The target is a DNA-binding XRE family transcriptional regulator from unclassified Frondihabitans.

Target sequence (residues written without a prefix): MTATNEPNLDALRGATVSLRVARGLSVDDLHTRSGIARSMLFRIENGSATGSLVTWFRIAQALEVPLSDLVQHLESPR

Starting antibody Fv (heavy chain H: and light chain L:, each numbered sequentially): VH: EVQLVQSGAEVKKPGESLKISCKGSGYISDWELIGWVRQMPGKGLEWMGIILPPLSATRYSPSFQGQVTISADKSISTAYLQWSSLKASDTAMYYCARAEFRDDLLLFIIWGQGTMVTVSS VL: DIQMTQSPSTLSASVGDRVTITCRASQSVGDLLAWYQQRPGKAPKLLIYKVGILDSGVPSRFSGSGSGTEFTLTISSLQPDDFATYYCQHYYGKNPVITFGQGTKVEIK

A model of the two together, with the target as the first chain:
């Protein structure tokens, strides 16, 4: 195995926050739609929690996009 | 690294339609917000709305909801601001700006040069 | 809806002067406040965000302070390039509306 790049969690979080903002949703709105605790959503957005695959699936559903639209950003350069 | 270049000045009559543009290098292919800001002559800055171009997801300021249309064409890295029927009160400078969410603030970090729109009989 | 009110609306100053501009929010905004500079005929430029964090390339003569409802932008020694209009800006996830102050014009005395 050759060396691999680290996943770009900042790009994933950035895209997620940008989409939430563009849709006019607060973190509380996202909590209501997703069922994810507000504290967990805050920690995901600020980088203090990574989030499980199930968590990201629920976030994607709450934002009305396929999970693939969000997780593609893990492979962004930088 | 990113520049935003806006379309040229416009002189229009009340009732006419108008679509002004904001073209940038690479920003349409990225998941970054583009905002529009109005500045009436001699007045301050007013946020009009934002768009996330890949999904055409838009959010308008309450003051501008229903007054303008914000759109994007990512194939040519361009965002648009559009009126279906201009009024004299639409006379203003219009800026586009790349927005970034940083430390819980939405910040306008890169600005276009502005497009002056003059609406008069 | 949060309103941002700046004072003074206009001030006259000379090169080398210490200048202080105030921004007052109608409700507490915590530390979620930014400042922009707009030189005559130019687009605005980000100066300061989160009350006191200078954007890249902003000279150290610029500083910001405050919290809650009262904020100040200070220019410690005014330079020729600093004659401009300054705007405070608020955005907060709880209220997803971007709001600018009305501006403070710094003119040459």
């Amino acid at each position: 195995m050759t060396a691999t790049n680290e996943p770009n969690l900042d790009a994933l979080r950035g895209a997620t926050v940008s989409l939430r903002v563009a849709r006019g949703l607060s973190v509380d709105d996202l909590h209501t739609r997703s069922g994810i605790a507000r504290s967990m959503l805050f920690r995901i957005e600020n980088g203090s929690a990574t989030g499980s695959l199930v968590t990201w699936f629920r976030i994607a559903q709450a934002l009305e996009v396929p999970l693939s639209d969000l997780v593609q950003h893990l492979e962004s350069p930088r | 690294e990113v520049q935003l270049v806006q379309s040229g000045a416009e002189v229009k009559k009340p009732g006419e339609s108008l679509k002004i543009s904001c073209k940038g290098s690479g920003y349409i292919s990225d998941w970054e917000l583009i905002g529009w800001v109005r500045q009436m002559p001699g007045k301050g800055l007013e946020w009009m709305g934002i768009i996330l171009p890949p999904l055409s997801a838009t959010r308008y300021s309450p003051s501008f909801q229903g007054q303008v249309t914000i759109s994007a064409d990512k194939s040519i890295s361009t965002a648009y601001l559009q009126w279906s029927s201009l009024k004299a009160s639409d006379t203003a400078m219009y800026y586009c700006a790349r927005a970034e969410f940083r430390d819980d603030l939405l910040l306008f970090i890169i600005w276009g040069q502005g497009t002056m729109v003059t609406v008069s009989s | 809806d949060i309103q941002m009110t700046q004072s003074p609306s206009t001030l006259s100053a000379s090169v080398g002067d210490r200048v202080t501009i105030t921004c007052r929010a109608s409700q507490s905004v915590g530390d979620l406040l930014a400042w922009y500079q707009q030189r005559p005929g130019k687009a605005p430029k980000l100066l300061i965000y989160k009350v006191g964090i200078l954007d890249s390339g902003v000279p150290s003569r610029f500083s910001g302070s405050g919290s809650g409802t009262e904020f100040t932008l200070t220019i410690s020694s005014l330079q020729p390039d600093d004659f401009a209009t300054y705007y405070c800006q608020h955005y907060y996830g709880k209220n997803p509306v971007i709001t600018f102050g009305q501006g403070t014009k710094v003119e040459i005395k």

Every structure and outcome here is a computed prediction, and nothing has been measured.

Q: What happens when the starting design takes H:L52Q, H:T58I and L:Y91V together?

A: This candidate comes out far behind in the prediction, with no reliable binding pose. In the starting design, H:L52 in CDR-H2 rests against S18 and L19, while H:T58 only grazes A22 and L:Y91 in CDR-L3 grazes V21. A polar glutamine may suit the greasy L19 poorly, but no single edit can be blamed.

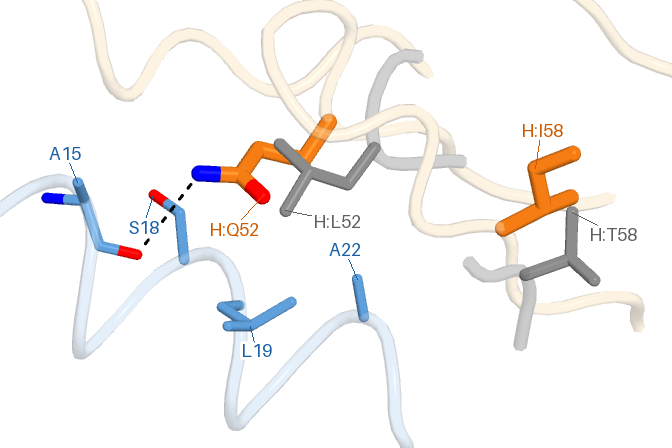
H:L52Q and H:T58I near A15, S18, L19 and A22, with old side chains gray, new ones orange and target residues blue. The close-ups each come from a single predicted structure, whose polar contacts are dashed; the description keeps to bonds found in a majority of the models.

Q: How does H:A57L, in CDR-H2, fare?

A: It comes out ahead in the prediction and becomes the current lead. Alanine only brushes L19, A22 and R23, whereas leucine settles against A22 and R23. H:L52 also picks up A22, though H:I50 loses V21 and H:L55 loses L19. The longer nonpolar side chain probably covers the end of this target helix better.

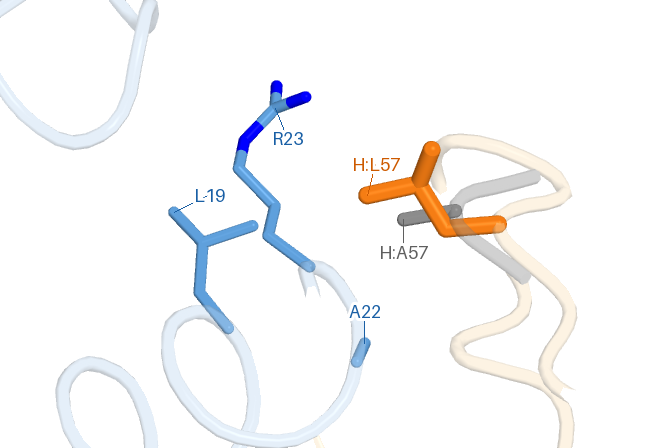
H:A57L beside L19, A22 and R23.

Q: What does H:W31L do in CDR-H1?

A: The prediction puts it far behind the current lead. Tryptophan spans A15, L19, D69 and H73, bridging two helical stretches of the target. Leucine keeps A15, H73 and the backbone hydrogen bond to S18, but loses L19 and D69. Being hydrophobic is apparently not enough without the breadth of the ring.

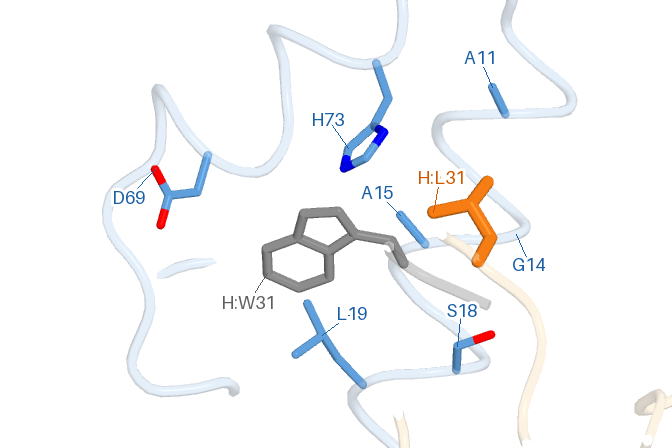
H:W31L among target residues including A15, S18, L19, D69 and H73.

Q: And H:Y27V, in the same loop?

A: It finishes about level in the prediction, so the current lead stays. Tyrosine lies against P77, near the end of the target chain, and valine makes no lasting contact. That peripheral touch seems to contribute little.

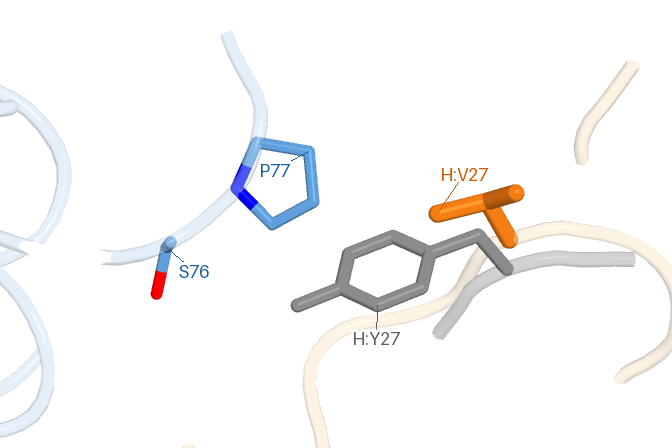
H:Y27V near S76 and P77.

Q: What comes of H:R59W in CDR-H2?

A: This candidate falls far behind in the prediction. Arginine sits against A22, while the tryptophan version finds no dependable pose. A rigid, bulky ring may not fit where a slender, flexible side chain does.

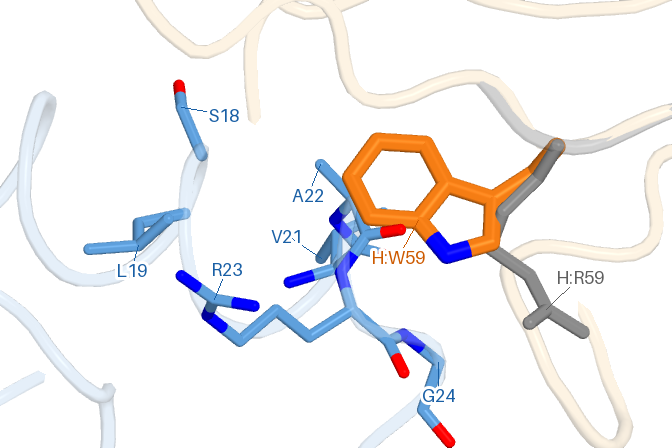
H:R59W, laid onto the earlier design's pose, near V21, A22, R23 and G24.

Q: How does L:G93D play out in CDR-L3?

A: It moves ahead in the prediction and is the new current lead. Glycine has no steady contact with the target. Aspartate forms a salt bridge with R20, nestles against S26 and hydrogen-bonds to the backbone of V27. Its carboxylate appears well matched to a site offering both a positive charge and a backbone donor.

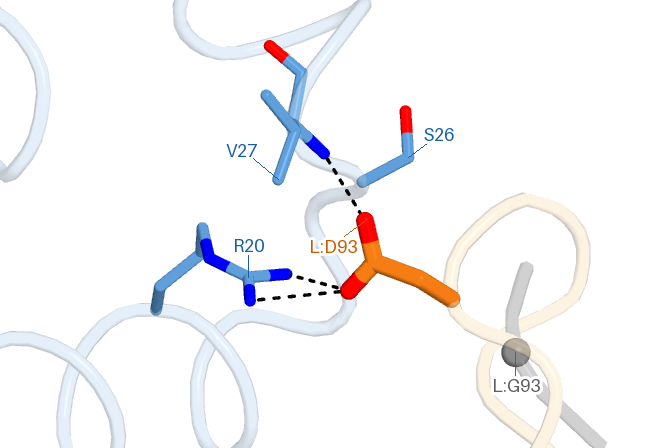
L:G93D with R20, S26 and V27.

Q: What about L:Y91M, close by in CDR-L3?

A: Here the candidate comes out behind in the prediction. In the current lead, tyrosine leans on V21, and methionine fails to hold any target contact. The rigid ring may cover V21 more reliably than a flexible chain can.

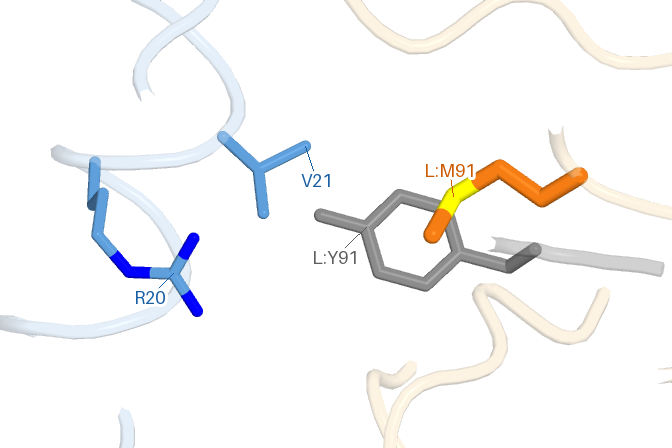
L:Y91M near R20 and V21.

Q: Where does H:L33N, in CDR-H1, land?

A: Far behind in the prediction, and without a trustworthy pose. Leucine fits against S18, V21 and A22 on one face of a target helix. Asparagine is similar in size but polar, so it is probably a poor partner for this largely nonpolar patch.

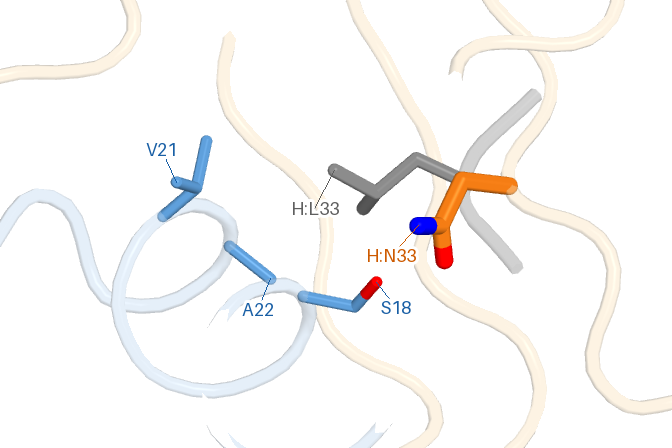
H:L33N, laid onto the earlier design's pose, beside S18, V21 and A22.

Q: How do H:T58P, H:F101N and L:K94P do as a set?

A: Together they trail the current lead in the prediction. H:N101 in CDR-H3 meets V17 as phenylalanine does, and H:P58 and L:P94 keep the faint contacts with A22 and S26, respectively. The contacts do not explain the decline. Proline could strain either loop, but these edits are not tested separately.

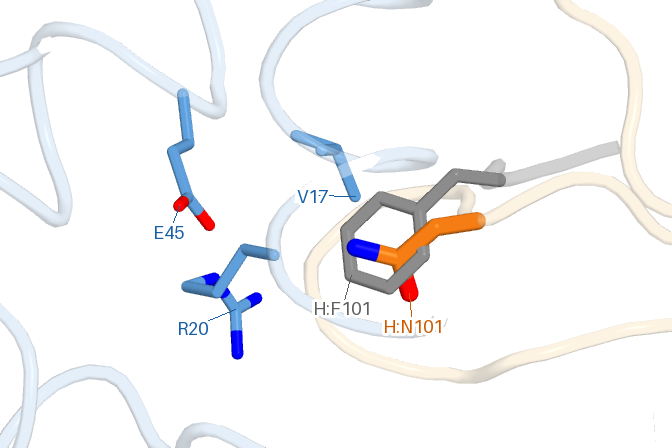
H:F101N near V17, R20 and E45.

Q: What is the effect of H:L33M?

A: The prediction leaves it far behind. Methionine still meets S18 and V21 but gives up A22. Since it is nonpolar too, the result suggests that leucine's branched shape matters along with its greasiness.

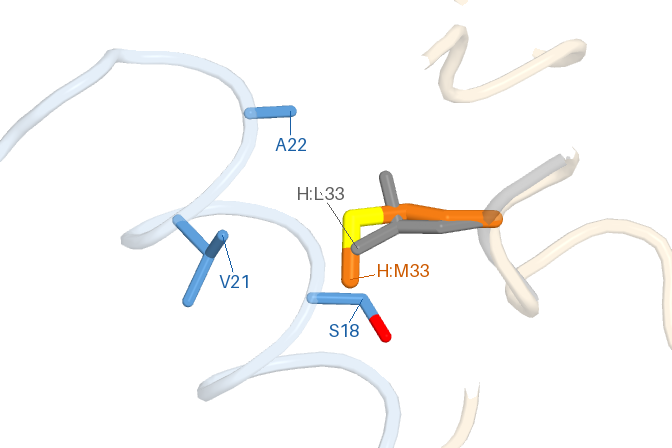
H:L33M against S18, V21 and A22.

Q: What happens with H:W31S, H:F101Y and L:D93F combined?

A: The trio comes out far behind in the prediction, and no convincing pose emerges. Serine lacks the ring that spans A15, L19, D69 and H73, and L:F93 cannot form a salt bridge with R20. Either loss could matter, and the effect of H:Y101 at the V17 contact cannot be separated from them.

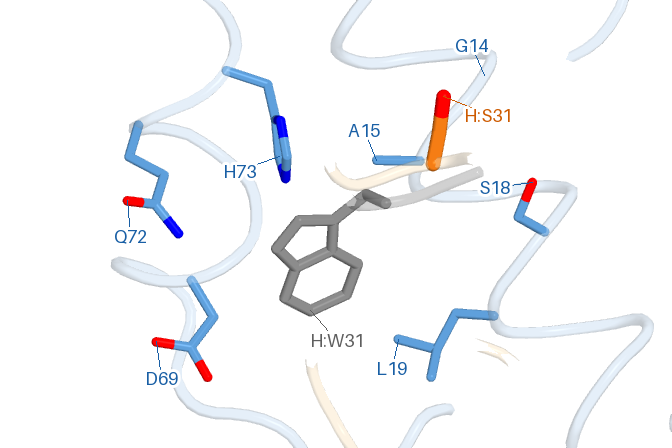
H:W31S among target residues including A15, S18, L19, D69 and H73.

Q: How about H:W31Y, H:E32T and H:L57W?

A: This candidate ends up behind in the prediction, with a shifted pose. H:Y31 meets L19, V65 and D69 and hydrogen-bonds to D69, but loses A15, H73 and the bond to S18. H:T32 skims H73 where glutamate skims S18, and H:W57 keeps A22 while trading R23 for V21.

Elsewhere, H:V2 reaches P77, H:Y27 reaches S76 and H:F101 reaches S18. Meanwhile H:L33 loses V21, and both H:L52 and H:R59 lose A22. The new contacts seemingly do not repay the loosened hold around V21 and A22, though the cause could be any of the edits.

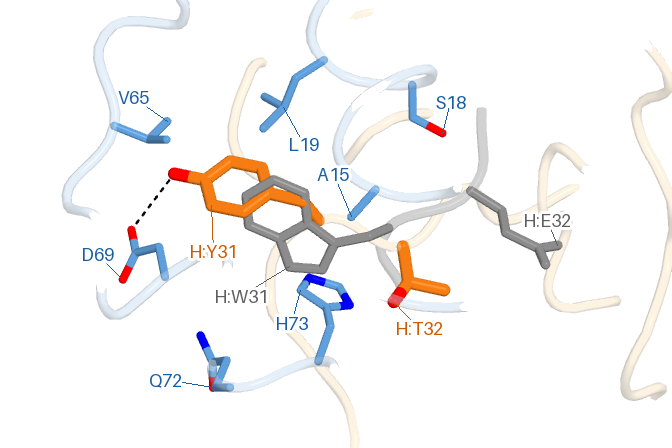
H:W31Y and H:E32T near target residues including S18, L19, V65, D69 and H73.

Q: What do H:L57F, L:Y91I and L:P96K produce?

A: A candidate that lags far behind in the prediction and has no well-defined pose. The edits replace the leucine on A22 and R23, the tyrosine on V21 and the CDR-L3 proline on G24. Altered shapes or the added charge might disturb the fit around the helix end, but their shares are unknown.

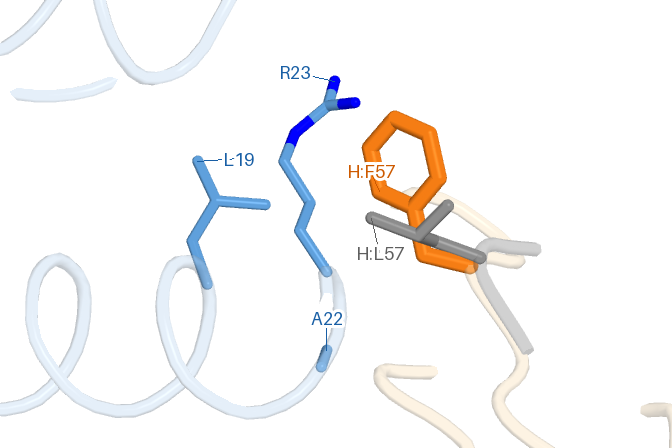
H:L57F beside L19, A22 and R23.

Q: How does the combination of H:F101N, H:D104N and L:K94R fare?

A: It comes out ahead in the prediction and takes over as the current lead. H:N101 keeps V17 and adds V21. H:N104 in CDR-H3 brushes R20, where aspartate has no stable contact, and L:R94 lightly touches D28 as well as S26. H:R59 also gains a hydrogen bond to the backbone of V21.

Closer engagement of V21 may help, as may arginine near the acidic D28. H:F101N also appears in a candidate that falls behind, so the credit belongs to the set.

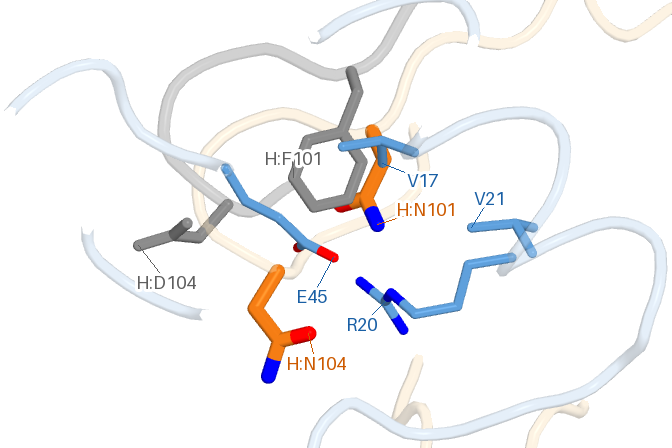
H:F101N and H:D104N near V17, R20, V21 and E45.

Q: What does H:L33V do?

A: It drops far behind in the prediction. The shorter valine holds S18 but loses V21 and A22. H:L52 also loses S18 and H:N101 loses V21, although L:Y91 gains V21 and L:P96 gains L25. Taken with asparagine and methionine, this suggests a site that needs leucine's nonpolar character, shape and reach together.

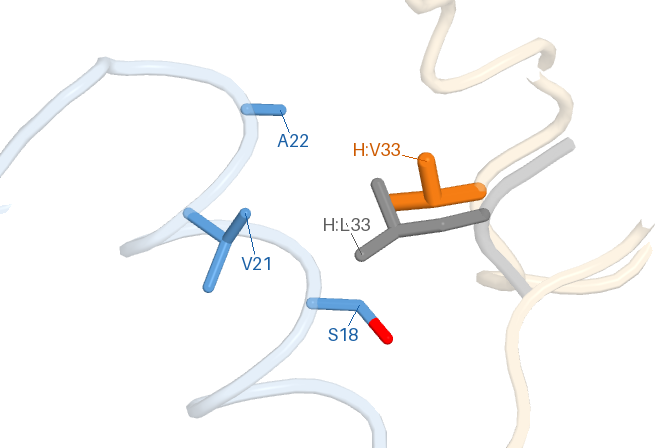
H:L33V beside S18, V21 and A22.

The best design overall carries H:A57L, H:F101N, H:D104N, L:G93D and L:K94R. It comes out far ahead of the start in the prediction, with a confidently modelled interface.

Final sequence: VH: EVQLVQSGAEVKKPGESLKISCKGSGYISDWELIGWVRQMPGKGLEWMGIILPPLSLTRYSPSFQGQVTISADKSISTAYLQWSSLKASDTAMYYCARAENRDNLLLFIIWGQGTMVTVSS VL: DIQMTQSPSTLSASVGDRVTITCRASQSVGDLLAWYQQRPGKAPKLLIYKVGILDSGVPSRFSGSGSGTEFTLTISSLQPDDFATYYCQHYYDRNPVITFGQGTKVEIK

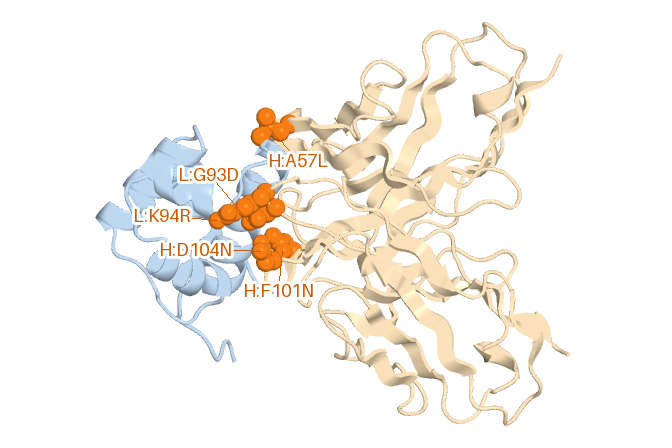
The whole final complex, with the target pale blue, the binder pale orange and side chains that differ from the start as orange spheres.

For this target, the predictions favor a close, mostly nonpolar fit along the helix from A15 to R23. That means a broad tryptophan at H:31 reaching across to D69 and H73, leucine at H:33 on S18, V21 and A22, and leucine at H:57 on A22 and R23. H:I50, H:L52 and H:L106 add to that cover, though none is tested alone.

At the edges, they favor aspartate at L:93 for R20 and the V27 backbone, arginine at H:59 by the helix end, and tyrosine over methionine at L:91. H:N101, H:N104 and L:R94 are supported only as a group, while H:27 accepts valine with little change. The predictions argue against shrinking H:W31, putting a bulky ring at H:59, or replacing H:L33, even with a seemingly conservative methionine or valine.